Redesigning a minibinder against a RusA-like resolvase

The target is a RusA-like resolvase from Rothia, possibly a single domain of it: MTLHPSETPPATITLKKTPHSKPILRWIPLDGKTLLSINRSNGTHWRTYRKNADEWKHAANHDIHQWKNEHPSHQIPTLTHAQIDIWIYKARRGRYDPANLYPTAKAIIDTYVQAGLLPDDNHEHLDGPHLHHGGFDKEAPGLLIVITPLHHQPEPPTHPQH

The starting design is an 80-residue minibinder: EEIIINLYFGESEEEVDEAIKKLEKYLQIPEIKDLVEKLIEIIKKYGDKKSKALIIKEVAKALDDFGWKNDYLVTLKPNQ

Modelled complex:
């Protein structure tokens, strides 16, 4: 008789001791908000789209307020470069492409940038956002925002030489 | 160097207990013992609600605090 335990791959936590930048993890709950999608913006009235985008901006502002209260300085970190990964936990099951939810990520990131997280969200300062499927959860859907500080923008490789 | 913690999720009481047992092996690592104890508390508190996202939310809070207090670069990959 052979036992084959079936284990779904776990969530993975990686810890590395470092004397410098630490990753930042933020959670933004869905709270009934509409996930903005590239595909659905084509058929959505512009006022409805803007209202939904404003709801995500308000949620990000709420997180910024909470963030400031969590630290003695009452400031959020000010970074020069960062990588941002967003893990999506949808309320309802169904096939989707996480990358199509970029407008949701944009509303959130613009708000963090306006609060001073980064000087700008262009290629000089931001790697991402990188959108990932986190899971399906009707009890507590939301977005996990992973902000990894970087010390500089990577340079492209030089031409090969002998 | 790099420490990897695999965080398992359960839908049954037995699966939650198994997830806790898998975390308990990390208690032997003194540098992260306090973090691991917190992770076990989170699984015990929220595991029977069968909410992966709620657990991930609470784990993210614990990891953020630990990284700041102890100078760790921390990543969390929920479905890798």
């Amino acid at each position: 008789m052979t036992l084959h335990p079936s284990e779904t791959p776990p969530a993975t936590i990686t810890l590395k001791k470092t004397p410098h930048s630490k990753p930042i993890l933020r959670w933004i709950p869905l709270d009934g908000k509409t996930l903005l999608s590239i595909n659905r913006s084509n058929g959505t009235h512009w006022r409805t789209y803007r209202k939904n985008a404003d709801e995500w901006k308000h949620a990000a502002n709420h997180d910024i307020h909470q963030w400031k209260n969590e630290h003695p300085s009452h400031q959020i970190p000010t970074l020069t470069h960062a990588q941002i990964d967003i893990w999506i936990y949808k309320a309802r099951r169904g096939r989707y492409d996480p990358a199509n939810l970029y407008p949701t990520a944009k509303a959130i990131i613009d708000t963090y940038v306006q609060a001073g997280l980064l000087p700008d969200d262009n290629h000089e300062h931001l790697d991402g956002p990188h959108l990932h499927h986190g899971g399906f959860d009707k009890e507590a859907p939301g977005l996990l925002i992973v902000i990894t500080p970087l010390h500089h923008q990577p340079e492209p490789p030089t031409h090969p030489q002998h | 160097e790099e420490i990897i913690i695999n965080l398992y999720f359960g839908e049954s009481e037995e699966e939650v207990d198994e997830a806790i047992k898998k975390l308990e092996k990390y208690l032997q690592i003194p540098e992260i013992k306090d973090l691991v104890e917190k992770l076990i508390e989170i699984i015990k508190k929220y595991g029977d609600k069968k909410s992966k996202a709620l657990i991930i939310k609470e784990v993210a809070k614990a990891l953020d605090d630990f990284g700041w207090k102890n100078d760790y670069l921390v990543t969390l990959k929920p479905n890798q």

The site centres on a target strand running from A11 to K17. The binder's two strands flank it, each forming backbone hydrogen bonds along one edge. The binder's third helix lies across a neighbouring surface that includes target residues L25, W27, H71 and Y89. Every verdict on binding here comes from a computed assessment of a modelled structure, and nothing is measured.

Each round makes one or more swaps in the binder and compares the product with the reference, the best design so far.

Round 1: what does F66->Y + Y72->K do? F66, in the third helix, rests against target L15, and Y72, in the second strand, lies along target L15, K16 and K17.

Result: predicted affinity decreases, and the binder has no reliable placement. A lysine beside two target lysines may be repelled, and a new hydroxyl may suit the greasy L15 poorly, but the two effects cannot be separated.

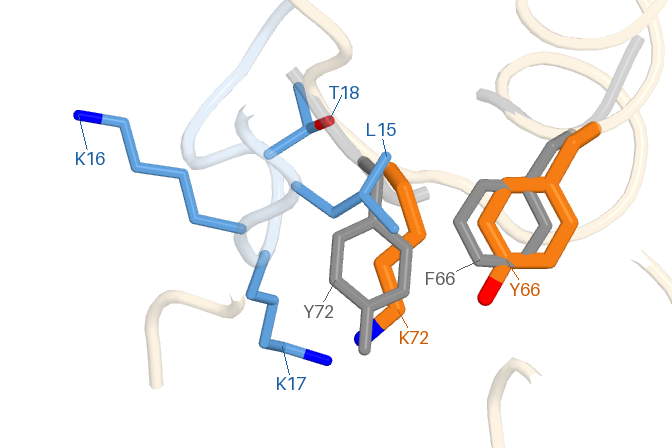
F66->Y + Y72->K beside target L15, K16, K17 and T18, with old side chains in gray, new ones in orange and target residues in blue. In every panel, a dashed line is a polar contact in that particular model; the discussion ignores those that don't recur across predictions.

Round 2: how does L54->W fare? L54, in the third helix, only grazes target D137 and A140.

Result: the design scores level with the reference, which stays. The tryptophan finds no lasting partner, so its extra bulk probably lies outside the interface.

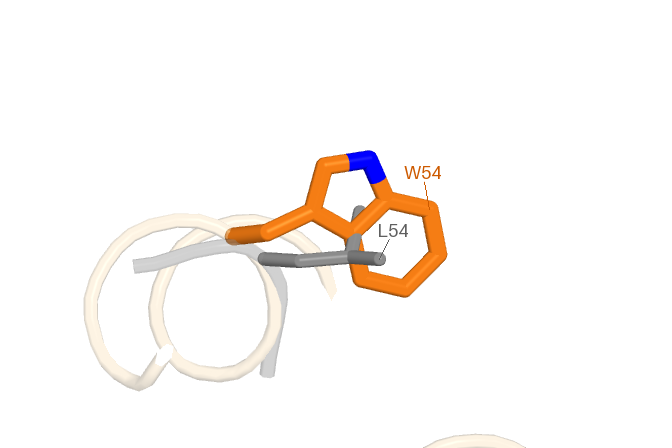
L54->W, with the old binder laid onto the new pose and no target residue near enough to draw.

Round 3: what about E15->Q? E15 sits in the first helix and has no steady contact with the target.

Result: predicted affinity is essentially unchanged, and the swap is set aside. Q15 touches target S6 and hydrogen bonds to its backbone, but a bond near the possibly flexible end of a chain may be worth little.

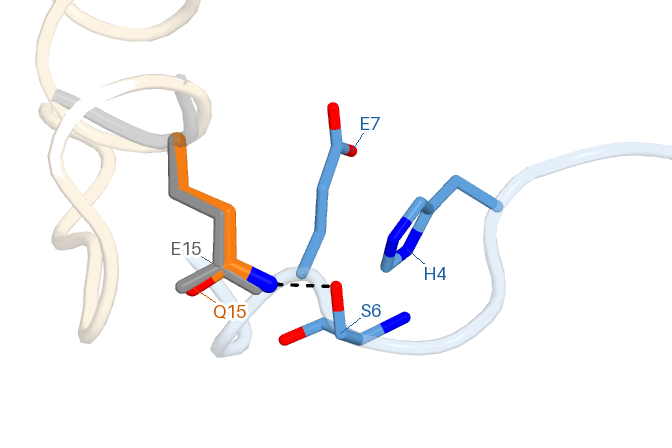
E15->Q near target H4, S6 and E7, with the old binder laid onto the new pose.

Round 4: what comes of N6->I + L76->F? N6, in the first strand, leans on target P10. L76, in the second, lightly brushes target A11, T12, I13, W87, L144 and V146.

Result: this one roughly ties with the reference and is not kept. I6 still meets P10, and F76 settles against A11 and I13. The binder shifts, however, and loses packing elsewhere, including its L35 against target L15, so gains and losses may cancel.

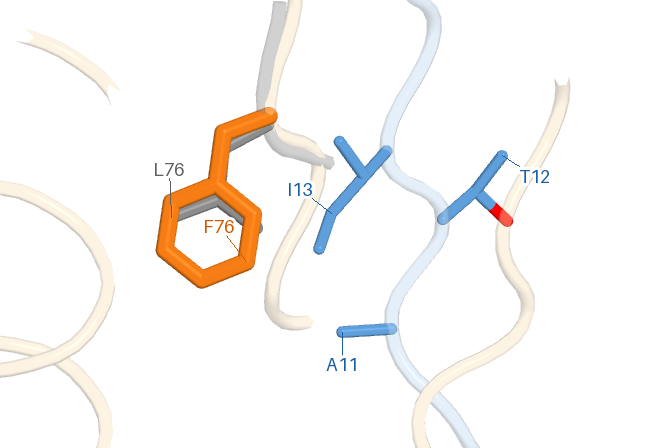
L76->F beside target A11, T12 and I13, with the old binder laid onto the new pose.

Round 5: where does I3->V + L39->R land? I3, in the first strand, pairs its backbone with target L15. L39, in the second helix, is just within reach of target I13.

Result: it scores below the reference, with no dependable picture of the complex. Arginine may bring an unwelcome charge toward the nonpolar I13, while valine offers less surface near L15. Either could be responsible.

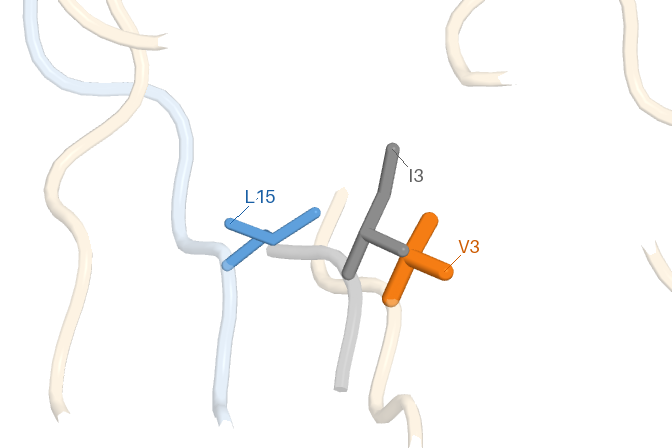
I3->V beside target L15.

Round 6: what happens with N6->Q + G67->A? N6 sits against target P10, and G67, in the third helix, makes only glancing contact with target K22.

Result: predicted affinity increases sharply, and this becomes the reference. Q6 hydrogen bonds to target T12, and A67 nestles against target P23. Binder I3, F9 and V74 also gain packing, on target L15, P10 and L25 respectively. Glutamine reaches farther than asparagine, and alanine adds a methyl group while favoring a helix more than glycine does, so both may contribute.

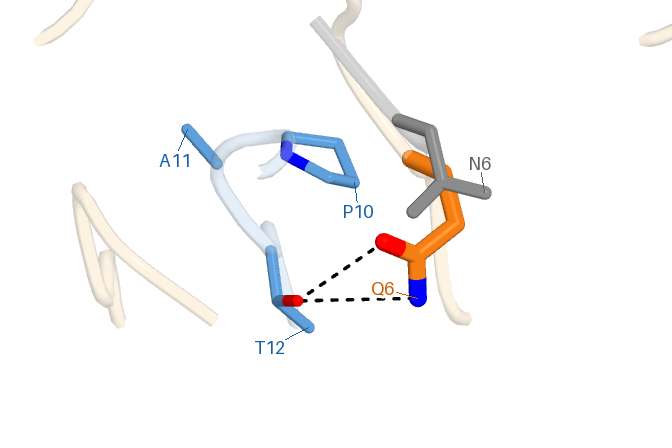
N6->Q beside target P10, A11 and T12.

Round 7: how does I4->T + E15->Q compare? I4, in the first strand, skims target T12, I13 and T14. In the current reference, binder E15 touches target L3.

Result: the pair scores above the reference, and both swaps carry forward. T4 skims the same residues, Q15 has no stable contact, and binder W68 picks up target I24 while A67 and V74 lose some packing. E15->Q alone made no difference earlier, which points tentatively to T4, though the background has changed. The contacts offer no clear explanation.

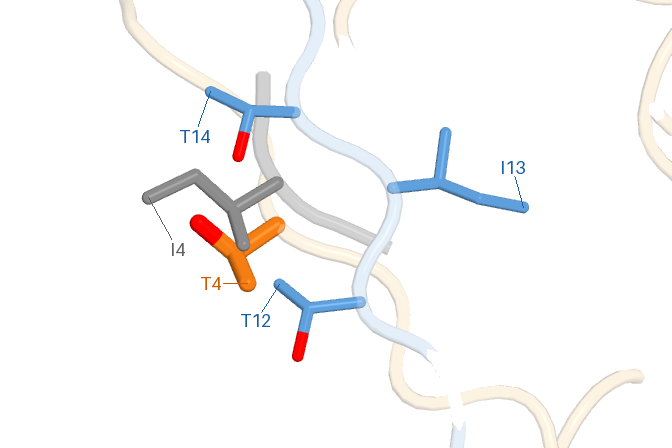
I4->T beside target T12, I13 and T14.

Round 8: what does L27->K change? L27 belongs to the first helix and has no consistent contact with the target.

Result: predicted affinity increases, and K27 joins the reference. The lysine has no steady partner either. Binder A67 and V74 regain their packing on target P23 and L25, while W68 lets go of target I24 and P77. The effect is presumably indirect, perhaps through how the binder's helices settle.

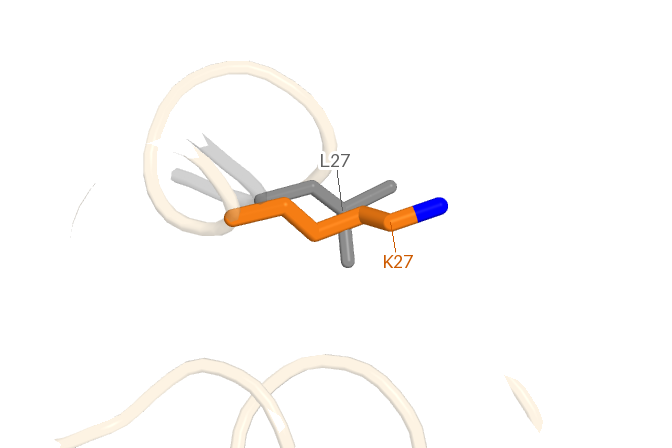
L27->K, with no target residue near enough to draw.

Round 9: what follows from D71->G? D71, in the loop before the second strand, shares a backbone hydrogen bond with target T18.

Result: the variant scores below the reference and is dropped. Glycine keeps the bond to T18, although binder P78 and Q80 lose packing on target Y89 and T12. Added flexibility in the loop is a plausible cost, but the local contact does not explain the decline.

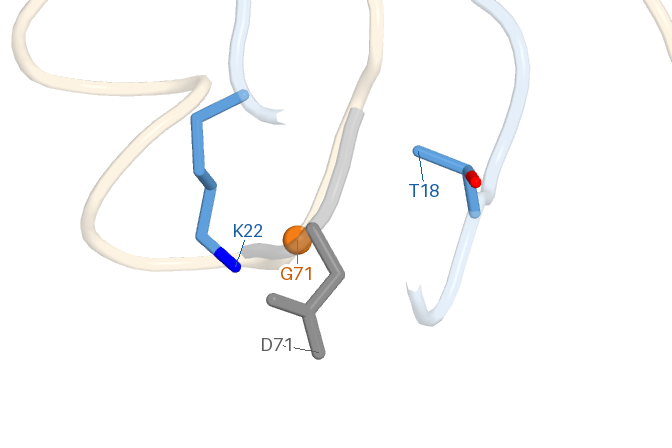
D71->G beside target T18 and K22.

Round 10: how about D64->S + Q80->M? D64, in the third helix, hydrogen bonds to the backbone of target L25 and sits near the like charge of target E70. Q80, the binder's last residue, pairs its backbone with target P10 and rests on T12.

Result: predicted affinity decreases steeply, and the binder's position becomes uncertain. Serine removes a possible repulsion but may be too short to keep the bond to L25. Methionine could also disturb the tail, so neither swap takes the blame alone.

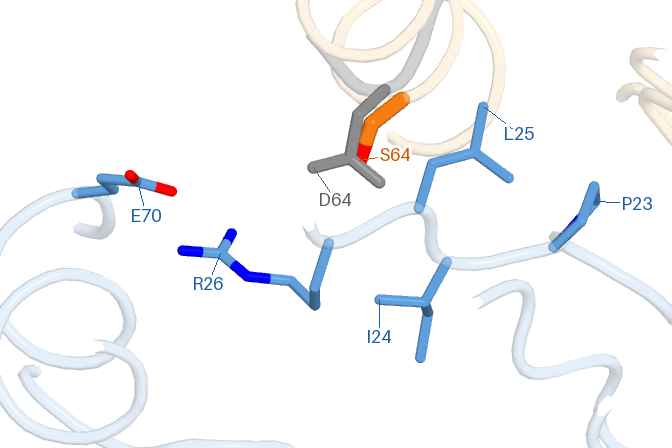
D64->S beside target P23, I24, L25, R26 and E70.

Round 11: what is the effect of I5->F? I5, in the middle of the first strand, is bonded backbone to backbone with target I13.

Result: it scores below the reference, so isoleucine stays. F5 keeps that bond and presses on target I13 and L15, but binder I3, L7 and V74 lose their packing on target L15, A11 and L25. The ring seems to make room for itself at its neighbours' expense.

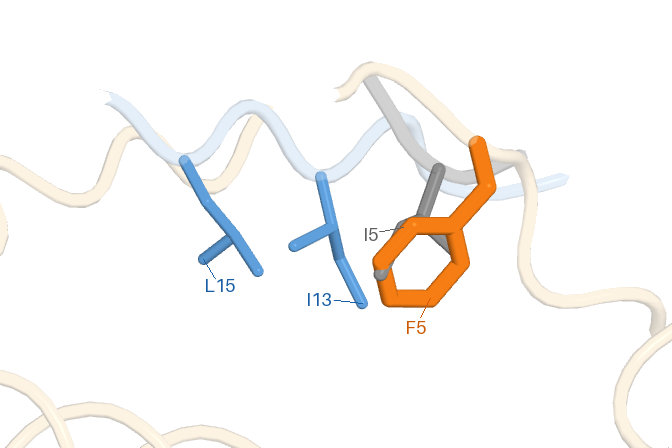
I5->F beside target I13 and L15.

Round 12: how does L54->K + I56->S turn out? Both are in the third helix, where L54 is at the fringe of target D137 and A140, and I56 lies against target Y89.

Result: the design falls far below the reference and has no trustworthy docked arrangement. Since position 54 tolerated tryptophan, losing the hydrophobic I56 is the likelier cause, although lysine at 54 is not tested alone.

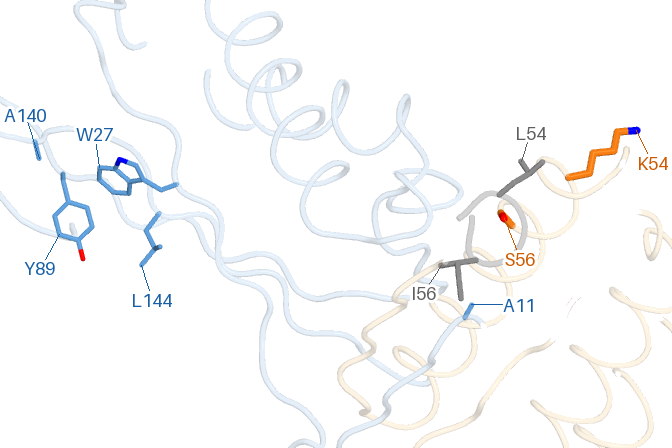
L54->K + I56->S with target A11, W27, Y89, A140 and L144.

Round 13: what does D64->G do by itself? The aspartate, as before, bonds to the backbone of target L25, close to target E70.

Result: there is a large decrease in predicted affinity, and no convincing complex emerges. This time the loss belongs to position 64. Glycine has no side chain to offer a hydrogen bond and may loosen the helix, which apparently outweighs any relief from E70's charge.

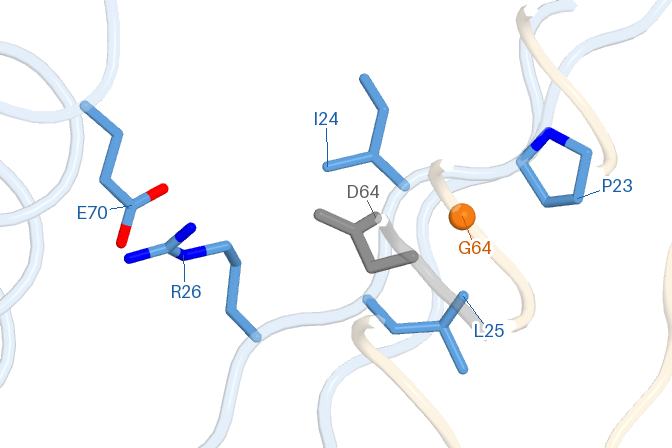
D64->G beside target P23, I24, L25, R26 and E70.

Round 14: what about E1->L + I3->H? E1, at the binder's tip, hardly meets target L15, K16 and K17. I3 holds target L15 through both backbone pairing and packing.

Result: the pair scores far below the reference. L1 adds a backbone bond to target K17, and H3 keeps both contacts with L15, yet binder L7, K77 and P78 lose packing on target A11, W87 and Y89. The more polar histidine may suit L15 poorly, but the swaps are not separated, and the local contacts do not account for so large a drop.

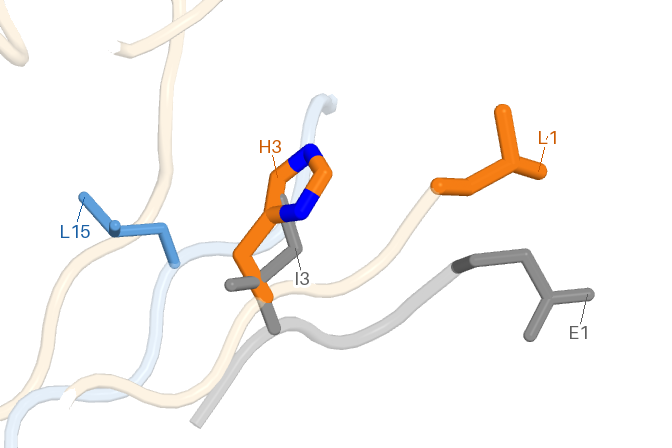
E1->L + I3->H with target L15.

Round 15: how does D64->E fare? The old side chain is again the aspartate bonded to target L25's backbone, with target E70 nearby.

Result: predicted affinity increases, and the swap is kept. E64 lies against target I24 and L25, forms a salt bridge with R26, and hydrogen bonds to W67 and H71, though E70 remains close. Binder W68 also gains a bond to the backbone of target P23. One extra methylene probably lets the carboxylate reach partners that aspartate, serine and glycine cannot.

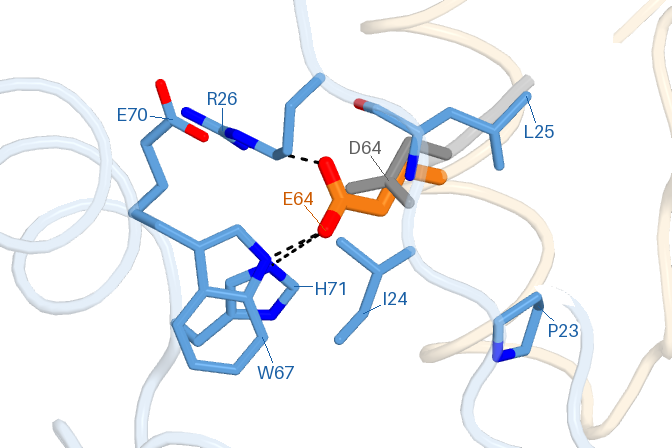
D64->E among target P23, I24, L25, R26, W67, E70 and H71.

The best design carries I4->T + N6->Q + E15->Q + L27->K + D64->E + G67->A. It scores far above the start, with a confidently predicted interface: EEITIQLYFGESEEQVDEAIKKLEKYKQIPEIKDLVEKLIEIIKKYGDKKSKALIIKEVAKALEDFAWKNDYLVTLKPNQ

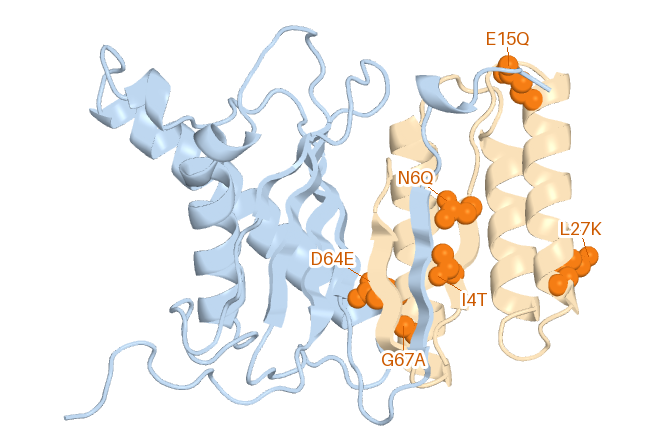
The final complex, with the target in pale blue, the binder in pale orange and the side chains that differ from the start as orange spheres.

The predictions favor a binder that pairs with both edges of the target's A11 to K17 strand, using binder positions 3, 5 and 7 on one side and 73, 75 and 77 on the other. Hydrophobic binder residues I3, I5, L63, F66 and Y72 cover target I13, L15 and L25, while I56 meets target L144 and the tail lies on target W87. The clearest preference is for glutamate at 64, long enough to reach target R26, W67 and H71. Glutamine at 6 and alanine at 67 are favored as a pair, as are T4 and Q15, and K27 helps without a steady contact.

The predictions disfavor glycine at binder positions 64 and 71 and phenylalanine at 5. Less certainly, because those swaps came in pairs, they argue against replacing I3 or putting polar or charged groups at 39, 56, 66 and 72. Extra bulk at 54 brings no predicted gain, and a new contact appears to be worth little when it displaces existing packing.